# Mutating a minibinder against a Copia-like domain protein

The target is Retrotransposon Copia-like N-terminal domain-containing protein, from rosids.

Target sequence: MAPDNDAKPVDREKSSSTTDRDAYDSTDPYCIHHSDHPGMILASMPLTGDNYSTWSREVRISLSVKNKTGFIDGSIVKPSLTKKPIEYQRWQRCNDMILSWILNSLDPDLANSVIYAETAHEVWTDLKERFS

Starting minibinder sequence: MNKKKKKETEDEKEEKKEKKREKLEKLFRAFAEYFKENLGDDPISKKDIKEFKKSFKKLEEKLLA

All structures and binding changes here are computational predictions, not experimental observations.

## Round 1: L27->F

Summary for L27->F: a large predicted setback. In the starting design, L27 on the binder's first helix rests against the target's D96. With phenylalanine there, the binder cannot be placed reliably, perhaps because the rigid ring is too bulky for the site. The starting design stays.

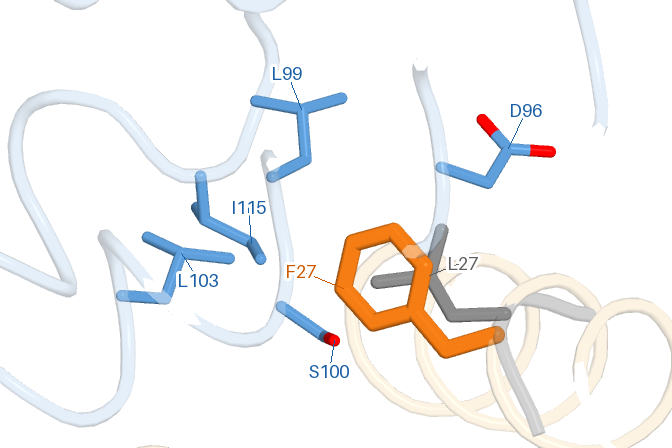
L27->F, with the old side chain in gray, the new one in orange, and target residues D96, L99, S100, L103 and I115 in blue. Throughout, dashed lines are the polar contacts of just the one model drawn; the description keeps to bonds found in a majority of the models.

## Round 2: F56->M and L63->D

F56->M with L63->D versus the best design so far: a large predicted binding advantage to the existing design. On the binder's second helix, F56 has no consistent target partner, while L63 touches the target's A111. The variant's position is uncertain. Putting a charge at a nonpolar contact is a plausible cost, but the mutations' effects cannot be separated.

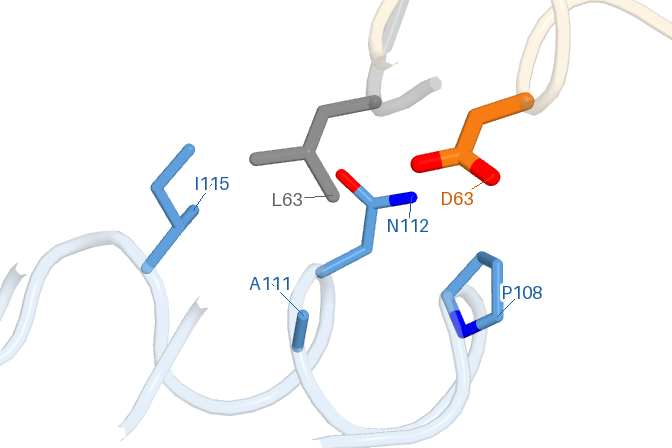
L63->D, superimposed on the earlier design's pose, near target residues P108, A111, N112 and I115.

## Round 3: K20->N, I49->A and E60->L

The variant carrying K20->N, I49->A and E60->L is predicted to bind far less tightly than the best design so far. Binder K20, on the first helix, hydrogen-bonds to the target's N112 and lies against I115. Binder I49 and E60, on the second, make no lasting target contact, though they might support the fold. No reliable complex emerges to show which mutation does the harm.

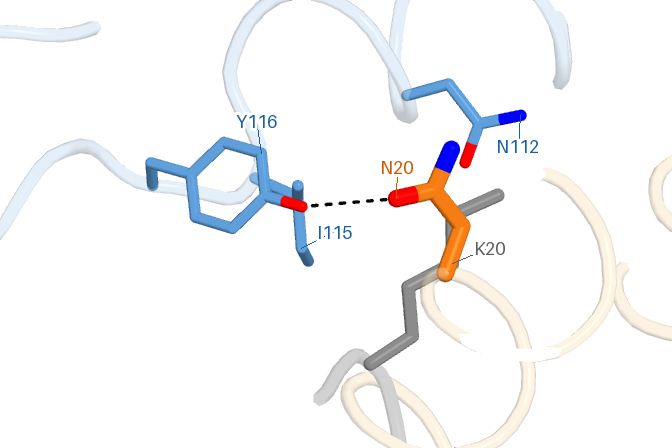
K20->N beside target residues N112, I115 and Y116.

## Round 4: K16->R, K20->N and Y34->G

With K16->R, K20->N and Y34->G, all on the first helix, the modelled complex seems more loosely bound. Binder residue 16 only grazes the target's Y116 either way. Binder N20 stays against target I115 but hydrogen-bonds to Y116 instead of N112, and binder L24 loses its contact with I115.

Glycine gives up the tyrosine's hydrogen bond to the target's I32 backbone and most of its packing against I32 and R93. That looks costly, but a combined change cannot establish blame. None is kept.

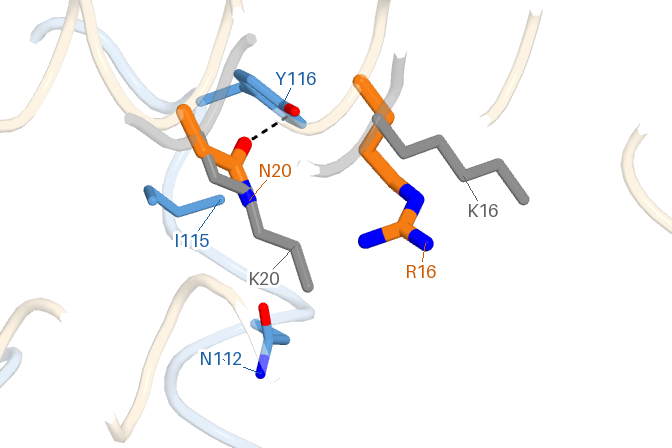
K20->N and K16->R with target residues N112, I115 and Y116.

## Round 5: F31->Y, D48->E and F56->L

In summary, F31->Y, D48->E and F56->L make a neutral change in predicted binding. On the binder's first helix, Y31 preserves the phenylalanine's contacts with target H37, P38 and M97 and adds a hydrogen bond to the D36 backbone. On the second, the longer E48 hydrogen-bonds to target H34, which aspartate hardly reaches, while residue 56 still lacks a regular partner.

Elsewhere, some packing is gained, but binder Y34 loses its hydrogen bond to target I32. Gains and losses may cancel, and the starting design stays.

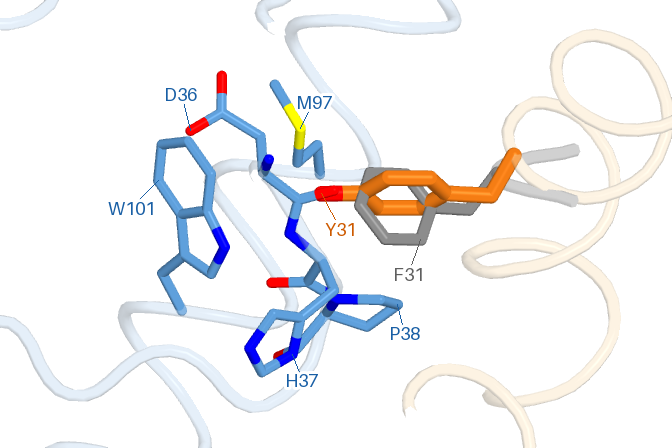
F31->Y among target residues D36, H37, P38, M97 and W101.

## Round 6: K19->W and L59->V

K19->W with L59->V versus the best design so far: predicted binding strongly favors the existing design. Binder K19, on the first helix, leans on the target's Y116, while binder L59, on the second, brushes target S100, L103 and N104. The variant finds no dependable placement. Tryptophan's bulk or valine's weaker preference for helices could be responsible.

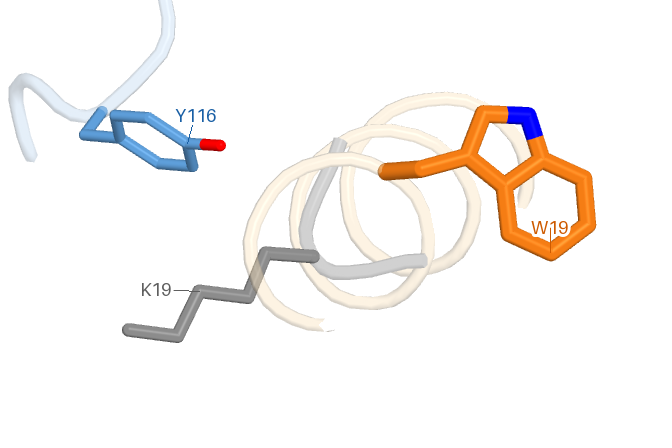
K19->W, overlaid on the earlier design's pose, beside the target's Y116.

## Round 7: L59->H

The L59->H variant is expected to bind less tightly than the best design so far. Leucine touches the target's S100, L103 and N104 only lightly, yet replacing it leaves the binding arrangement uncertain. A polar ring may suit this spot less well than an aliphatic side chain, so leucine stays.

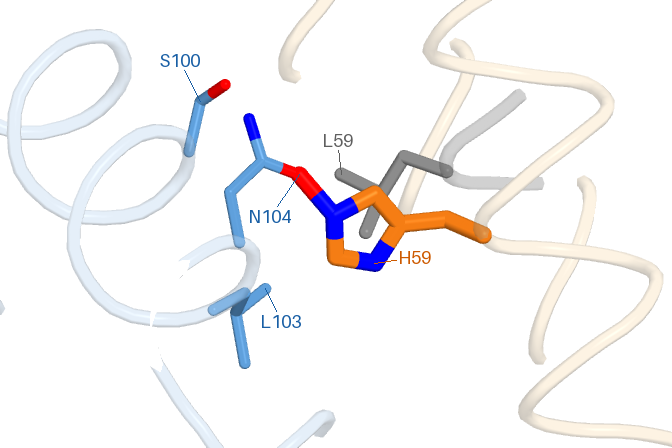
L59->H near target residues S100, L103 and N104.

## Round 8: F31->I and L59->P

With F31->I and L59->P, the computed complex seems far more loosely bound. The mutations remove the ring lying against the target's H37, P38 and M97 and the leucine near its L103, and the new contacts cannot be assigned. Proline lacks the backbone NH that a helix needs, making it a likely culprit, though isoleucine may contribute.

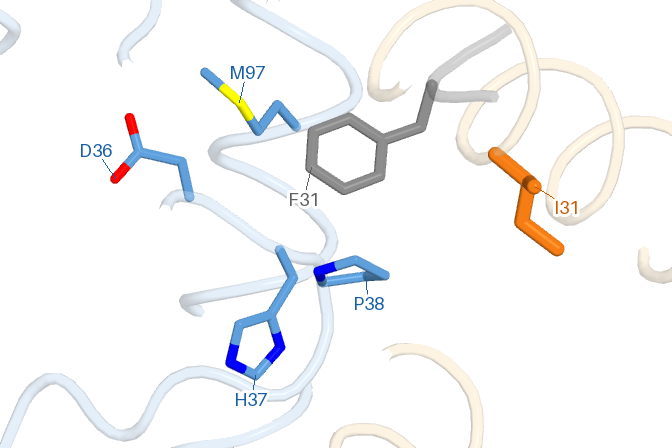
F31->I, placed on the earlier design's pose, with target residues D36, H37, P38 and M97.

## Round 9: Y34->G

Summary for Y34->G alone: a predicted improvement, and it is carried forward. Tyrosine hydrogen-bonds to the target's I32 backbone and packs against I32 and R93, whereas glycine scarcely meets either. These contacts do not explain the gain, and glycine usually destabilizes helices. The result does show that this mutation alone cannot account for the setback in round 4.

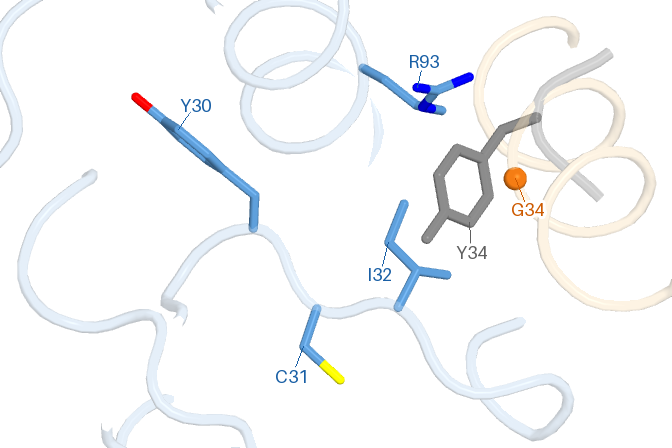
Y34->G beside target residues Y30, C31, I32 and R93.

## Round 10: A30->S and D48->Y

A30->S with D48->Y versus the best design so far: the predicted binding advantage goes to the variant. Binder A30, on the first helix, sits against target R93 and D96. Serine remains small but adds a hydroxyl, and it hydrogen-bonds to the target's D96 and Q92 backbone. Binder D48 has no stable partner, whereas the larger tyrosine reaches target H34.

Elsewhere, binder E33 meets target R93, binder S55 and K62 switch their hydrogen bonds to target H37 and N104, respectively, and binder L59 leaves target L103. Either mutation could drive the gain, and both are kept.

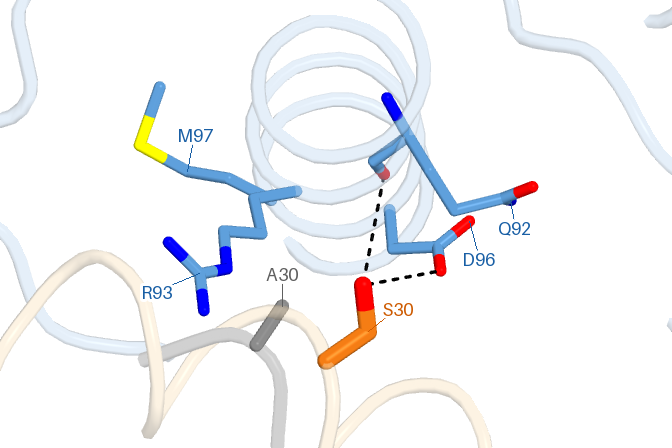
A30->S with target residues Q92, R93, D96 and M97.

## Round 11: S45->L

The S45->L variant is predicted to bind less tightly than the best design so far. Neither side chain at this second-helix position holds a target contact, so the effect is probably indirect. Binder K23 loses its packing against target I115 and Y116, and binder S55 its hydrogen bond to target H37. New contacts, including a salt bridge from binder K26 to target D96, apparently do not compensate.

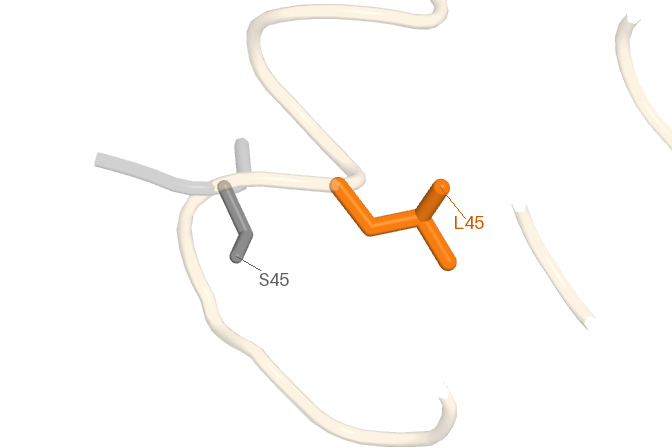
S45->L, with no target residue near enough to draw.

## Round 12: K23->Y and F35->H

With K23->Y and F35->H, both on the first helix, the modelled complex seems much more loosely bound. Tyrosine retains the lysine's packing against target I115 and Y116 and its hydrogen bond to the A117 backbone, but loses the bond to the I115 backbone. Histidine touches target I32 and H34, where phenylalanine touches H34 and D36.

Binder F31 and E33 also lose contact with target W101 and R93, respectively. The missing hydrogen bond and the greater polarity at position 35 are both plausible causes.

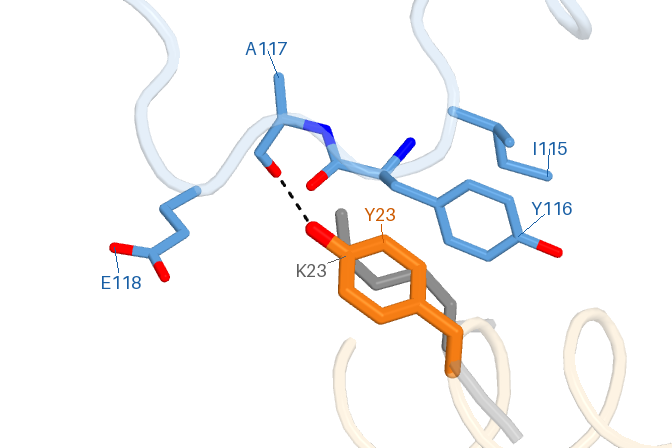
K23->Y beside target residues I115, Y116, A117 and E118.

## Round 13: F31->M and Y48->L

In summary, F31->M with Y48->L is a predicted setback. Binder F31 spans target D36, H37, P38, M97 and W101, while methionine contacts P38, D96 and M97. Leucine at binder position 48 still meets target H34, but binder E33 loses target R93. Losing either aromatic ring might matter, and neither mutation is kept.

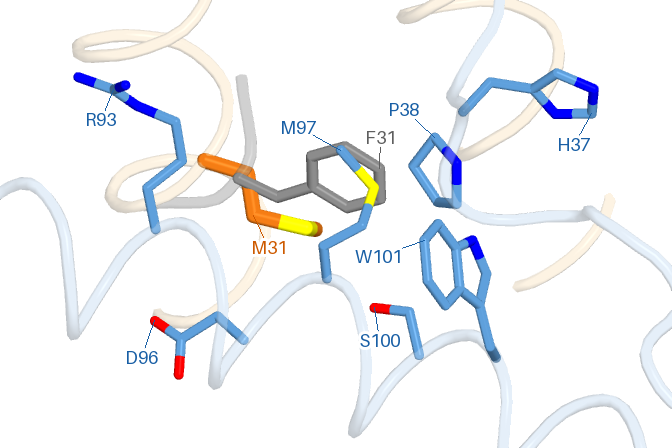
F31->M among target residues including H37, P38, D96, M97 and W101.

## Round 14: K16->R, F31->V and F56->M

K16->R, F31->V and F56->M versus the best design so far: advantage to the variant in predicted binding, and all three are carried forward. Binder residue 16 still only skims target Y116. Binder V31 sits against target D96 and M97, giving up the ring's reach to D36, H37, P38 and W101. Binder residue 56 trades packing against target P38 for glancing contact with S100 and N104.

Meanwhile, binder F35 shifts from target H34 to I32 and P38, and binder N38 also meets I32, although binder L27 and F52 lose some packing. The smaller valine may let its neighbors settle against the target's loop, but no mutation can be credited alone.

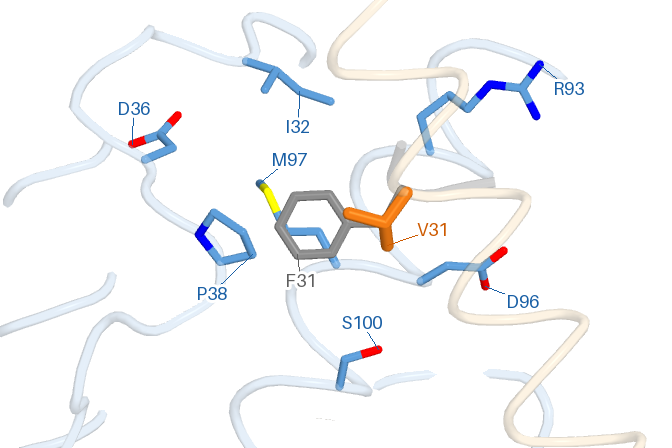
F31->V among target residues including I32, P38, D96 and M97.

## Round 15: F35->M

The F35->M variant is computed to bind less tightly than the best design so far. Phenylalanine presses against the target's I32 and P38, whereas methionine only grazes D36, H37 and P38. Binder Y48 and E51 also lose hydrogen bonds to target H34 and H37, respectively. A flat, rigid ring probably supports this loop better than a flexible chain, and F35 stays.

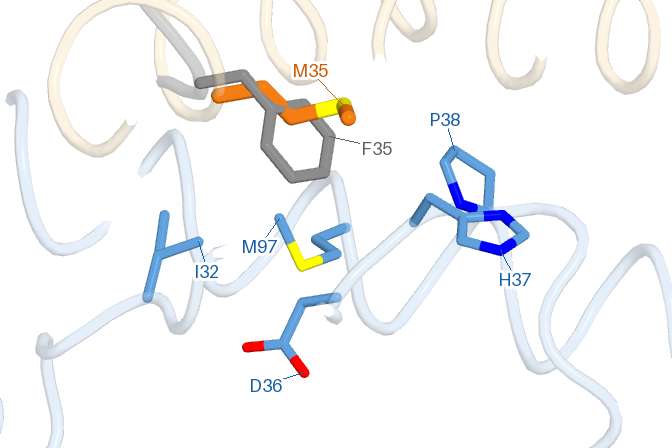
F35->M with target residues I32, D36, H37, P38 and M97.

## Round 16: K20->N

With K20->N alone, the modelled complex seems about as tightly bound. Asparagine keeps the contact with target I115 and exchanges a hydrogen bond to N112 for one to Y116, apparently an even trade. Lysine stays. This variant contains every mutation from round 4, which suggests that their effects depend on the surrounding sequence.

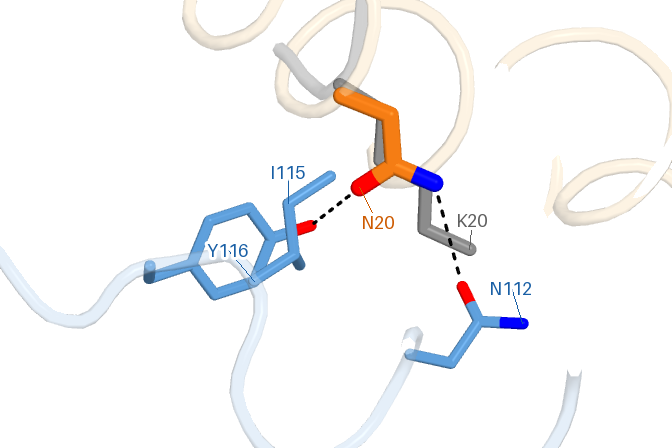
K20->N near target residues N112, I115 and Y116.

## Round 17: V31->T

Summary for V31->T: a neutral change in predicted binding, so valine stays. The similarly shaped threonine remains against target M97 and hydrogen-bonds to its backbone, but no longer packs against D96. Binder E51 also loses its hydrogen bond to target H37. These losses may offset the new bond.

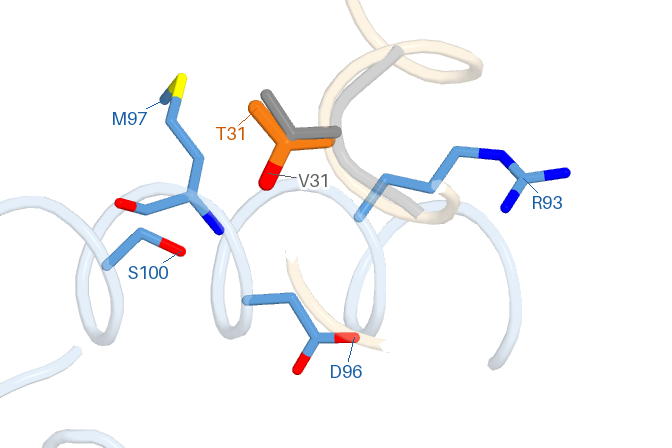
V31->T with target residues R93, D96, M97 and S100.

## What this target wants from a binder

The best design overall comes from round 14 and carries K16->R, A30->S, F31->V, Y34->G, D48->Y and F56->M. Its interface is modelled with confidence, and its predicted binding is far better than the starting design's.

Final sequence: MNKKKKKETEDEKEERKEKKREKLEKLFRSVAEGFKENLGDDPISKKYIKEFKKSMKKLEEKLLA

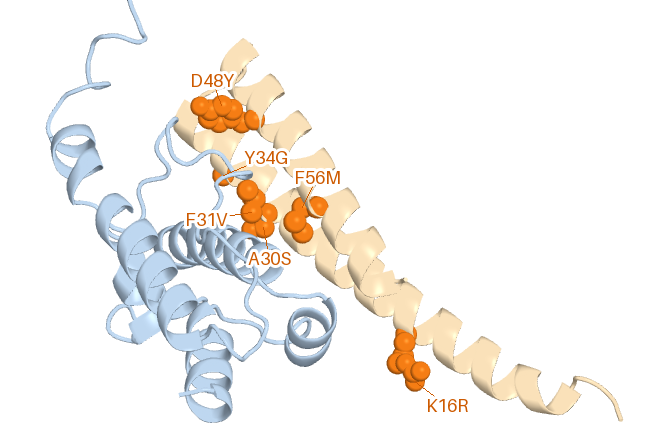
The whole final complex, with the target in pale blue, the binder in pale orange, and side chains that differ from the start as orange spheres.

At the target's loop from I32 to P38, the predictions favor aromatic packing. Binder F35 has the clearest support, since methionine alone is a setback. Binder Y48 covers target H34, H37 and P38, though its benefit is never separated from that of S30. Binder N38 and E51 add hydrogen bonds, and glycine is favored over tyrosine at binder position 34 for reasons the contacts leave unclear.

Along the target's helix around R93, D96 and M97, the favored binder has leucine at 27, a small hydrogen-bonding serine at 30, and compact valine at 31, where threonine does about as well. Binder E37 supplies a negative charge opposite target R93.

At the target's I115 to A117, the favored binder uses K23 to hydrogen-bond to the backbone, with K19, K20 and L24 providing packing and asparagine tolerated at 20. On its second helix, nonpolar F52, L59 and L63 cover target residues including S100, L103, P108 and A111.

The predictions disfavor phenylalanine at binder position 27, histidine at 59, and leucine at 45, even though that position lies off the interface. Proline at 59, aspartate at 63, tryptophan at 19, tyrosine at 23 and histidine at 35 also deserve caution, although each appears only alongside another mutation.